Substitutions in an antibody Fv modelled against a Micromonospora VHL beta domain protein

The target was the von Hippel-Lindau disease tumour suppressor beta domain-containing protein from Micromonospora, possibly a single domain of it.

Target sequence: MRSTGGGRSTYVDFVNARRERVVVYWLDWDGRRRQYRTLGPGESYRQQTYVGHPWVVTNDRGWALACFQPEPETRRAVVR

Starting heavy chain (HC) and light chain (LC), each numbered sequentially: VH: EVQLVQSGAEVKKPGASVKVSCKASGYTFTKYDIHWVRQAPGQGLEWIGYIYPDDGDATYRRKFQGRVTMTADTSTSTVYMELSSLRSEDTAVYYCARADYDRPNFIPFAYWGQGTLVTVSS VL: DVQVTQSPSSLSASVGDRVTITCRSSQSLGESGNYQPLSWYLHKPGKAPQLLIYEASNRASGVPDRFSGSGSGTDFTLTISSLQPEDFATYYCQQTFSSPYTFGQGTKVEIK

A model of the two together, with the target as the first chain:
């Protein structure tokens, strides 16, 4: 998956519902992971993004746990 | 070439409203947010909010909520910012600005209008 | 809301001086290695602000290499390695981590 242009600005509320640290990545125009934030257990934050810009959340080993697609409305992205 | 051209200076009395225009050219108008920033005399830069011209959805800083309205006219590629119930502290230079859209949180304002002085005096 | 606070509020300097301005965020904008949504602007009276630095450390197009930015988390620095006559201005940092996208109070750099 990779980012595409022309999408509107929006938000994703990332929520780490796991008992371990997770890493939040933006998938760029080439599908490469760009690290944006680390979240400890139970932490959350609001990420500005665009519709058409996919995100991947990994564990500390880089293993993908989930992928999230932003929507025009602010949505929660809960990592379990 | 991206250009943002604003309307001319305004003088208003307290309690009135002002509507500042920002005409865009050199890019696809509907695909980029337009932000508004002001600077009162002797003060720093203050972010007001932004509008997405494609659907007219706008977000305003809380202190301006209820007094500011942003609109877009896609037929003229123009954004308007209207500020109502003017007070003397609203005296400022008002700028429109656009980011060079690339990635999330990439909102560095690379393109600015020339500024519009709004003076509120009795 | 995320606030950013600049230091100093003003300074006096001579042409050729090294100038350092700091910007401190009320919340972490991201640990080292994370994306840093922090920009620096130059502003002169009667002109629009000019973008100098984005992503904490990247120079905008056409900005001379005497301007550099650094930092992560809550602490960021703009450095002018050798001040030039055109650099006397007010400098602002801005966070774009979360709305409202707040600016620092500004640092006025004046001729000594």
């Amino acid at each position: 998956m990779r980012s595409t242009g022309g999408g509107r600005s929006t938000y994703v509320d990332f929520v780490n519902a796991r008992r371990e640290r997770v890493v939040v990545y933006w998938l760029d125009w080439d599908g490469r992971r760009r690290q944006y934030r680390t979240l400890g257990p139970g932490e959350s934050y609001r990420q500005q993004t665009y519709v058409g810009h996919p995100w991947v959340v990994t564990n500390d080993r880089g293993w993908a746990l989930a992928c999230f697609q932003p929507e025009p409305e602010t949505r929660r992205a809960v990592v379990r | 070439e991206v250009q943002l051209v604003q309307s001319g200076a305004e003088v208003k009395k307290p309690g009135a409203s002002v509507k500042v225009s920002c005409k865009a050219s050199g890019y696809t108008f509907t695909k980029y947010d337009i932000h508004w920033v002001r600077q009162a005399p002797g003060q720093g830069l203050e972010w007001i909010g932004y509008i997405y011209p494609d659907d007219g959805d706008a977000t305003y800083r809380r202190k301006f909520q209820g007094r500011v309205t942003m609109t877009a006219d896609t037929s003229t590629s123009t954004v308007y910012m209207e500020l109502s119930s003017l007070r003397s502290e609203d005296t400022a230079v008002y700028y429109c600005a656009r980011a060079d859209y690339d990635r999330p949180n990439f909102i560095p304002f690379a393109y600015w209008g020339q500024g519009t002085l709004v003076t509120v005096s009795s | 809301d995320v606030q950013v606070t600049q230091s100093p509020s003003s300074l006096s300097a001579s042409v050729g001086d090294r100038v350092t301005i700091t910007c401190r965020s009320s919340q972490s904008l991201g640990e080292s290695g994370n994306y840093q949504p922090l920009s620096w602007y130059l502003h002169k009276p009667g002109k629009a602000p000019q973008l100098l630095i984005y992503e904490a450390s990247n120079r905008a197009s056409g900005v001379p290499d005497r301007f550099s930015g650094s930092g992560s988390g809550t602490d960021f620095t703009l450095t002018i390695s050798s001040l030039q006559p055109e650099d006397f201005a007010t400098y602002y940092c801005q966070q774009t981590f979360s709305s409202p996208y707040t600016f620092g109070q500004g640092t006025k750099v004046e001729i000594k």

All structures and effects were computed rather than measured, by predicting each complex and comparing the interfaces.

Round 1 combined HC p.Pro104Tyr + p.Ile107Lys. HC Pro104 lay against target Trp26, Tyr36, Thr49 and Trp55, with a backbone hydrogen bond to Tyr36, while HC Ile107 grazed target Tyr50. The pair was predicted to destabilize the complex severely. No reliable pose emerged, so crowding by the tyrosine and a poorly placed lysine charge were only possible explanations.

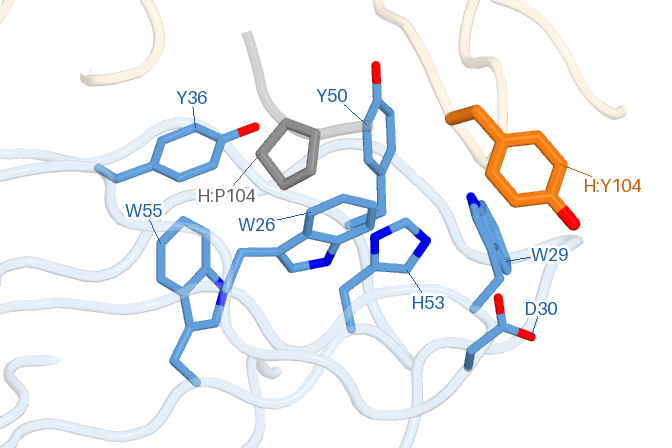
HC p.Pro104Tyr laid onto the earlier pose, with the old side chain gray, the new one orange and target residues, including Trp26, Tyr36 and Trp55, blue. The close-ups each come from a single predicted structure, whose polar contacts are dashed; only those that persist from model to model count as bonds in the text.

Round 2 applied HC p.Asn105Ile + LC p.Asn34Ala to the starting design. HC Asn105 hydrogen-bonded to target Gln47 and, by its backbone, Gln48; LC Asn34 bonded to target Gln35 and rested on Tyr36 and Arg37. Destabilization was predicted. The variant could not be placed with confidence, though losing two hydrogen-bonding amides may have contributed.

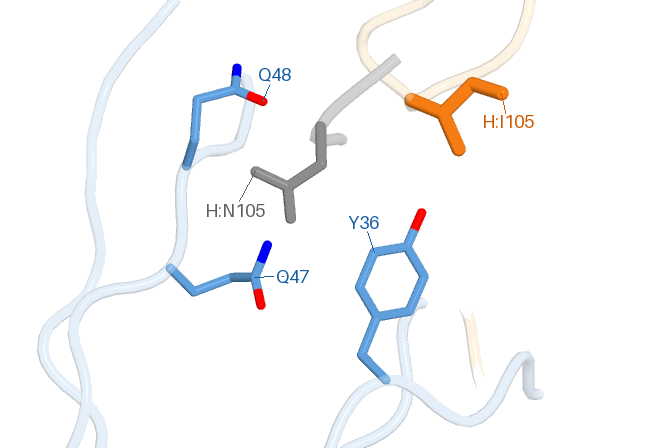
HC p.Asn105Ile laid onto the earlier pose, beside target Tyr36, Gln47 and Gln48.

Round 3 tested HC p.Ile107Pro + LC p.Ser99Glu, at residues that only brushed target Tyr50 and Tyr11, respectively. The variant was predicted to stabilize the complex and became the baseline for further substitutions. LC Glu99 hydrogen-bonded to target Tyr11, whereas HC Pro107 had no consistent contact. HC Tyr50 gained a bond to target Ser9, and HC Asp102 lost one to target Trp29. The longer reach of glutamate, a stiffer CDR-H3 loop, or both may have helped.

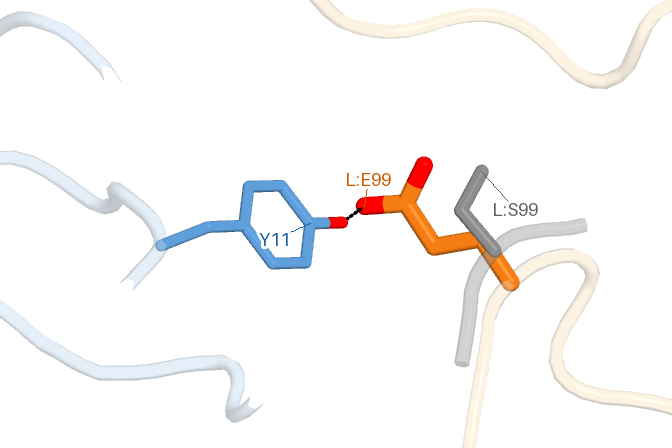
LC p.Ser99Glu beside target Tyr11.

Round 4 introduced HC p.Asp102Arg where the aspartate lay against target Tyr50. The prediction was a more stable complex, and the substitution was carried forward. Arginine kept that contact and added a hydrogen bond to the backbone of target Gly7. Its length and hydrogen-bond donors probably suited the exposed backbone of this glycine-rich loop, at least in this arrangement of CDR-H3.

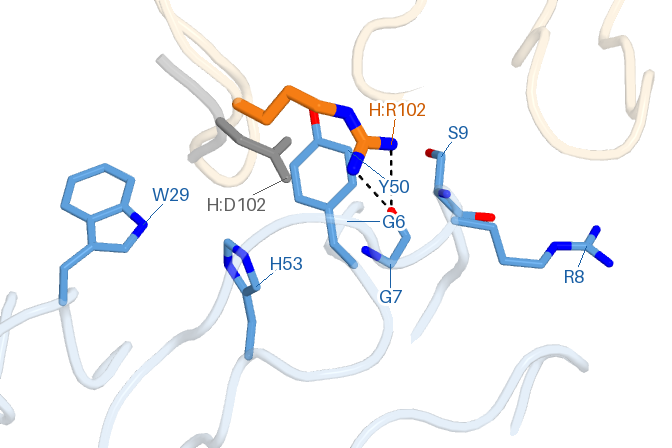
HC p.Asp102Arg among target Gly7, Trp29 and Tyr50.

Round 5 comprised HC p.Asp33Asn + HC p.Tyr52Asn + LC p.Tyr101Phe. HC Tyr52 covered target Gly7 and Arg8 and bonded to the Gly6 backbone; HC Asp33 and LC Tyr101 skimmed target Tyr50 and Gln48, respectively. Together the changes were predicted to destabilize the complex and were dropped. HC Asn52 scarcely reached target Arg8 and Ser9, HC Asn33 stayed peripheral, and LC Phe101 had no lasting contact. Removing the ring at HC 52 was the most visible change, but not necessarily the cause.

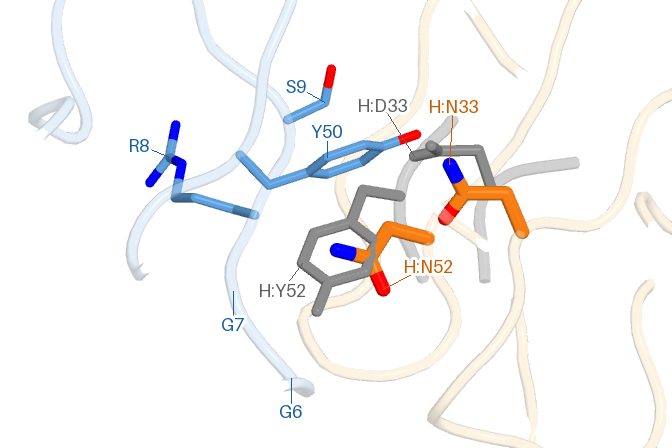
HC p.Tyr52Asn + p.Asp33Asn with target Gly6 to Ser9 and Tyr50.

Round 6 combined HC p.Asp55Thr + HC p.Asp57Ile + LC p.Asn34Leu. HC Asp55 formed a salt bridge with target Arg8, which HC Asp57 also touched, and LC Asn34 bonded to target Gln35. This set was predicted to destabilize the complex, leaving the baseline in place. HC Thr55 disengaged, HC Ile57 still touched target Arg8, and LC Leu34 met target Gln35 and Arg37 without hydrogen bonding. LC Tyr35 also lost its backbone bond to target Gln35. That loss, or the removal of both acids beside the arginine, was a plausible cost.

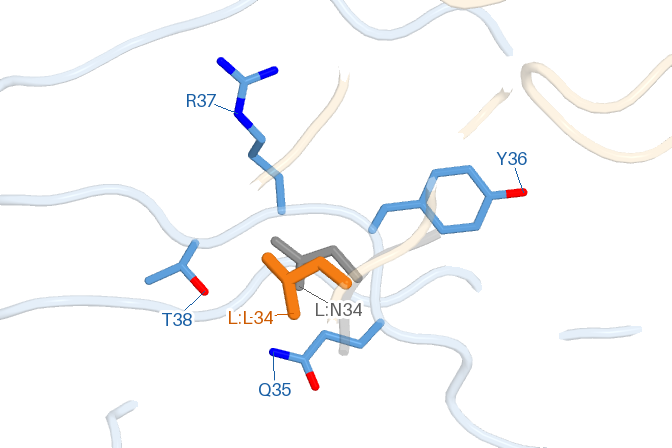
LC p.Asn34Leu alongside target Gln35 to Thr38.

Round 7 paired HC p.Asp55Trp + LC p.Asn34Ile, again replacing the polar partners of target Arg8 and Gln35. Predicted stability was essentially unchanged, and the baseline was retained. HC Trp55 lay against target Arg8, and LC Ile34 against target Gln35 and Tyr36. New packing may have offset the lost polar bonds, since an aromatic ring can interact favorably with arginine.

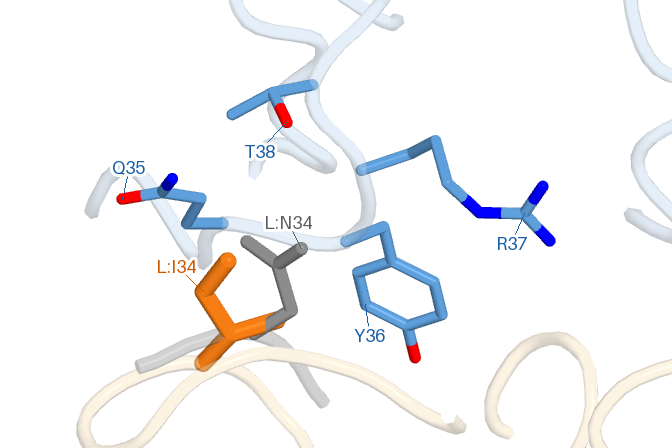
LC p.Asn34Ile alongside target Gln35 to Thr38.

Round 8 examined HC p.Tyr52Thr alone, removing the ring that contacted target Gly6, Gly7 and Arg8. The predicted effect was neutral, and it was not adopted. Threonine made only glancing contact with target Arg8 and Ser9, while HC Asp33 replaced HC Tyr50 as a hydrogen-bond partner of target Ser9. The ring thus seemed dispensable, perhaps because its neighbors could compensate.

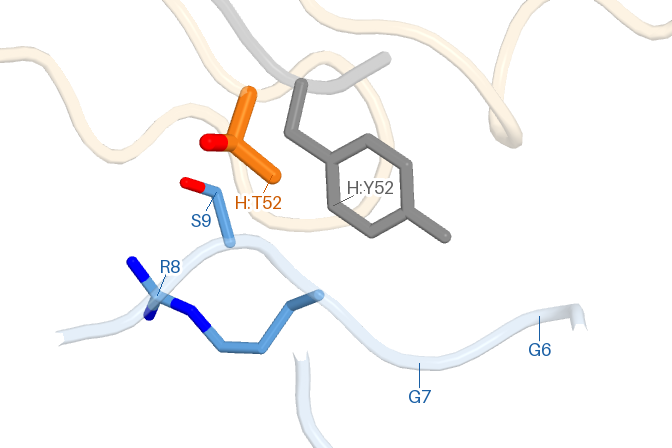
HC p.Tyr52Thr near target Gly6 to Ser9.

Round 9 introduced HC p.Arg103Phe + p.Pro104Leu. Both original residues contacted target Trp26 and Tyr36, and the proline also reached target Thr49, Tyr50 and Trp55. Predicted to stabilize the complex, this variant became the baseline. CDR-H3 rearranged: HC Phe103 lay on target Gly5, Gly6 and Tyr50, HC Leu104 kept only target Trp26, and HC Asn105 gained hydrogen bonds to target Tyr36 and Thr49. HC Arg102 gave up target Gly7 and Tyr50. A flat ring can approach glycines closely, so that fit and the new asparagine bonds may have outweighed the losses.

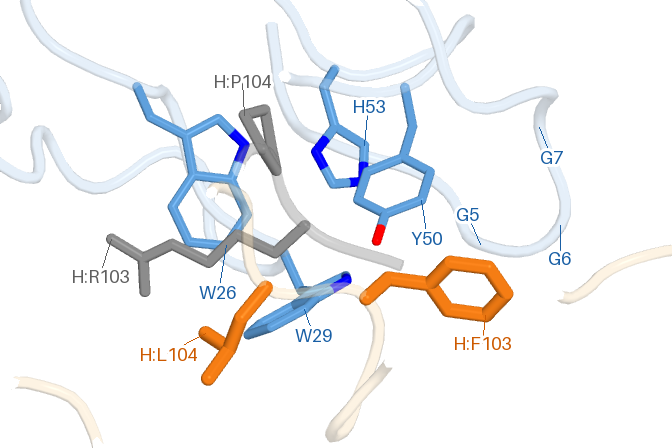
HC p.Arg103Phe + p.Pro104Leu, with the old binder laid onto the new pose, near target Gly5, Gly6, Trp26 and Tyr50.

Round 10 tested HC p.Asn105Ile + p.Phe106Pro. HC Asn105 now bonded to target Tyr36, Thr49 and His53, and HC Phe106 spanned target Tyr36, Gln47 and Gln48, with a backbone bond to Gln48. Strong destabilization was predicted, and neither change was kept. Isoleucine packed widely at the site but offered no side-chain hydrogen bonds, and proline touched only target Gln48. Nonpolar packing probably could not replace the amide, and proline lacks both an aromatic ring and a backbone NH; the two effects were not separated.

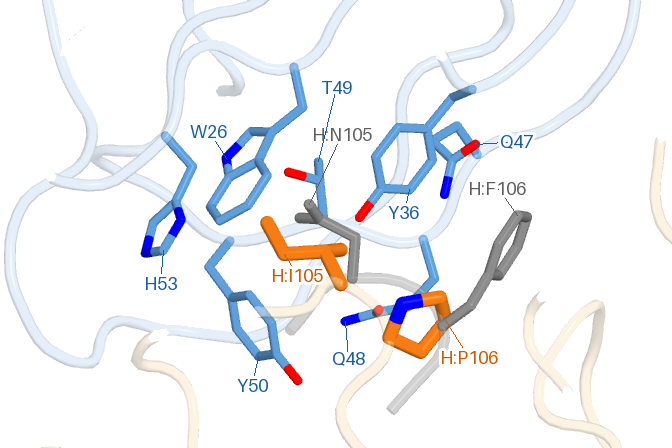
HC p.Asn105Ile + p.Phe106Pro among target Tyr36, Gln48, Thr49 and His53.

Round 11 combined HC p.Asp57Pro + LC p.Leu29Lys. The aspartate formed a salt bridge with target Arg8, and the leucine grazed target Arg37. The pair was predicted to destabilize the complex markedly and was discarded. HC Pro57 touched target Arg8 without pairing its charge, LC Lys29 found no steady partner, and HC Phe103 lost its packing. The missing salt bridge, a distorted CDR-H2 or a positive charge near target Arg37 could each have contributed.

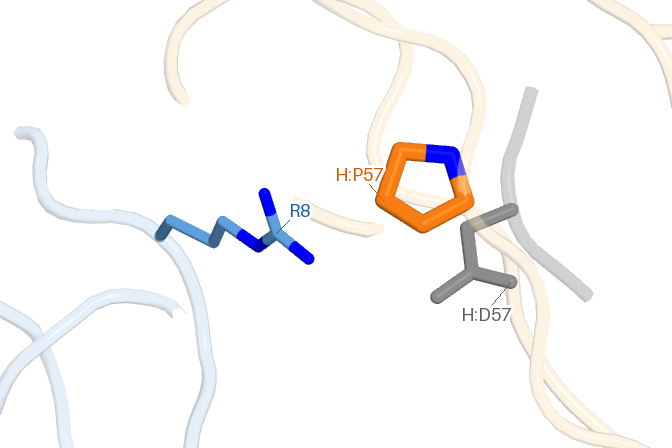
HC p.Asp57Pro beside target Arg8.

Round 12 comprised HC p.Arg102Asp + HC p.Leu104Pro + LC p.Tyr35Val, the first two restoring starting residues. HC Arg102 touched target Trp29 and HC Leu104 target Trp26; LC Tyr35 lay on target Tyr36 and bonded backbone to backbone with target Gln35. The combination was predicted to stabilize the complex and was adopted. HC Pro104 and Phe103 made backbone hydrogen bonds to target Tyr50 and His53, respectively, and HC Tyr50 bonded to target Tyr11. HC Asp102 only brushed target Trp29, and LC Val35 kept both contacts of the tyrosine. With HC Phe103 present, the arginine had possibly become unnecessary, while proline may have steadied the rearranged loop.

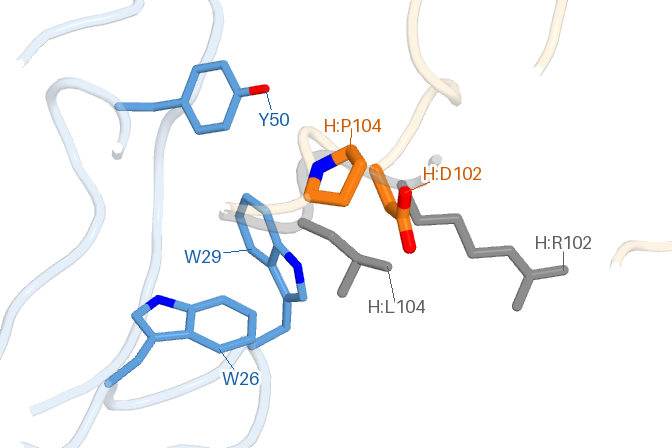
HC p.Arg102Asp + p.Leu104Pro near target Trp26, Trp29 and Tyr50.

Round 13 placed LC p.Gly30Glu at a position in marginal contact with target Arg37. The complex was predicted to be far less stable, so glycine was retained. Glutamate did form a salt bridge with target Arg37, but HC Tyr50 lost its bond to target Tyr11, and HC Phe103 lost target Gly7 and His53. The local contacts did not explain the result; glycine may have permitted a CDR-L1 shape on which the wider fit depended.

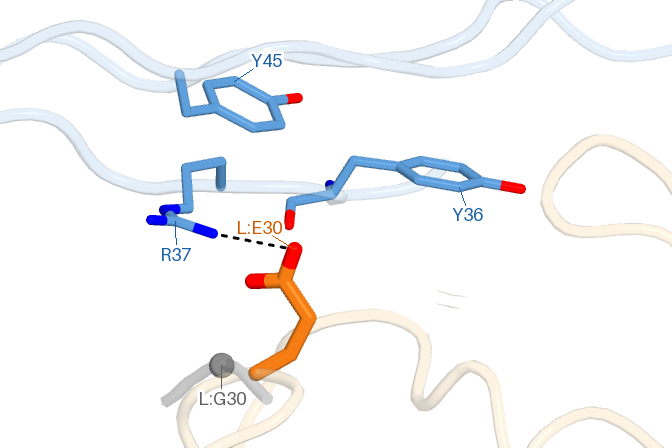
LC p.Gly30Glu near target Tyr36, Arg37 and Tyr45.

Round 14 tested LC p.Ser28Arg + p.Gly33Ala + p.Glu99Asp. The serine and glycine skimmed target Arg37 and Gln35, respectively, and the glutamate bonded to target Tyr11. The set was predicted to destabilize the complex and was not kept. LC Arg28 and Ala33 remained peripheral, and LC Asp99 still bonded to target Tyr11, although HC Tyr50 no longer did. Contacts at the substituted sites offered no clear explanation.

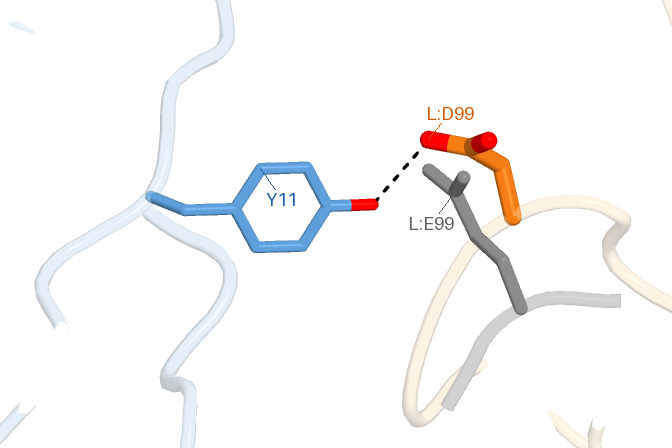
LC p.Glu99Asp beside target Tyr11.

Round 15 examined LC p.Asn34Lys alone, replacing the amide that bonded to target Gln35 and lay on Tyr36 and Arg37. Predicted stability fell, and the baseline stood. Lysine packed along all three and bonded to target Thr38 instead, while HC Phe103 lost target Gly6 and Gly7. A long cationic side chain beside target Arg37 may have shifted the binder unfavorably.

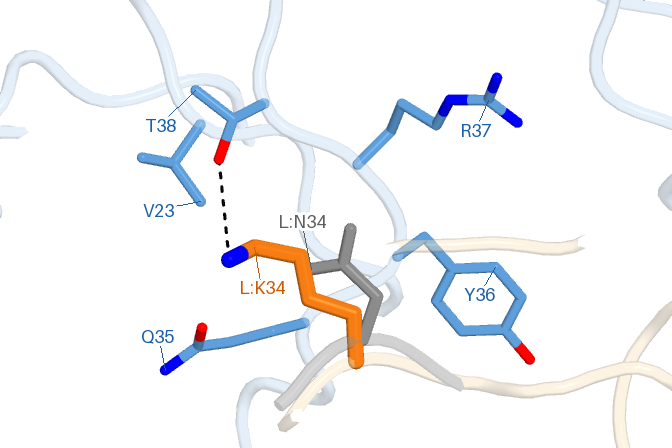
LC p.Asn34Lys with target Val23 and Gln35 to Thr38.

Round 16 paired HC p.Tyr50Ser + p.Tyr52Thr. The first tyrosine bonded to target Tyr11, and the second covered target Gly7 and Arg8. The variant was predicted to destabilize the complex and was set aside. HC Ser50 made no persistent contact, HC Thr52 hardly reached target Arg8, and HC Asp57 lost its salt bridge. Since HC p.Tyr52Thr had been neutral on an earlier baseline, the cost probably came from losing HC Tyr50 or both rings together.

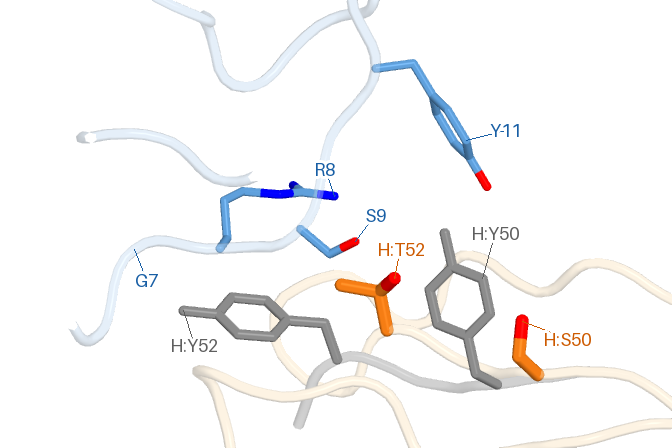
HC p.Tyr50Ser + p.Tyr52Thr near target Gly7, Arg8, Ser9 and Tyr11.

Round 17 combined HC p.Asn105Val + LC p.Asn34Leu + LC p.Tyr101His. HC Asn105 bonded to target Tyr36 and Thr49, LC Asn34 bonded to target Gln35, and LC Tyr101 grazed target Gln48. A large destabilization was predicted, and the baseline was kept. No dependable pose was obtained, but loss of the amides was a reasonable suspect, as every variant lacking HC Asn105 had fared poorly.

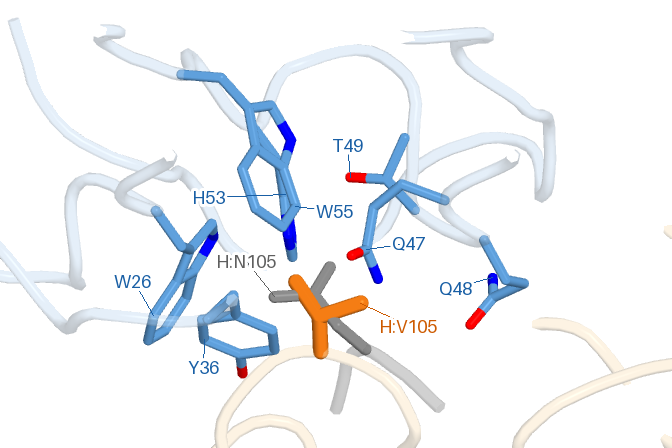
HC p.Asn105Val with target Trp26, Tyr36, Thr49 and Trp55.

The best design overall came from round 12. It differed from the start by HC p.Arg103Phe + HC p.Ile107Pro + LC p.Tyr35Val + LC p.Ser99Glu and was predicted to form a far more stable complex, with a confidently modelled interface.

Final sequences: VH: EVQLVQSGAEVKKPGASVKVSCKASGYTFTKYDIHWVRQAPGQGLEWIGYIYPDDGDATYRRKFQGRVTMTADTSTSTVYMELSSLRSEDTAVYYCARADYDFPNFPPFAYWGQGTLVTVSS VL: DVQVTQSPSSLSASVGDRVTITCRSSQSLGESGNVQPLSWYLHKPGKAPQLLIYEASNRASGVPDRFSGSGSGTDFTLTISSLQPEDFATYYCQQTFSEPYTFGQGTKVEIK

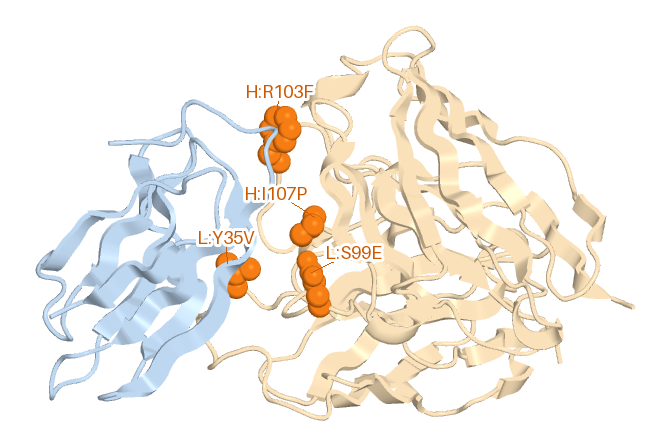
The whole final complex, with the target pale blue, the binder pale orange and side chains that differ from the start as orange spheres.

Overall, the predictions favored an interface centered on CDR-H3. It had an aromatic ring at HC 103 against target Gly6, Gly7 and Tyr50, a small amide at HC 105 bonding to target Tyr36 and Thr49, and another ring at HC 106 across target Tyr36, Gln47 and Gln48, with prolines at HC 104 and 107. These positions were only changed in combinations, so their individual roles remained inferred. Around them, the favored design placed acids at HC 55 and 57 beside target Arg8, and hydrogen-bonding side chains, HC Tyr50 and LC Glu99, at target Tyr11. LC Asn34 and the backbone of LC 35 held the target strand at Gln35, while the untested LC Glu31 met target Arg21 and LC Phe97, also untested, met target Arg37 and Tyr45.

The predictions tolerated threonine at HC 52 alone, and tryptophan at HC 55 together with isoleucine at LC 34. They disfavored glutamate at LC 30 and lysine at LC 34, despite the new polar contact each made, as well as combinations that put a hydrophobic residue at HC 105, tyrosine at HC 104 with lysine at HC 107, or a nonpolar residue at HC 57.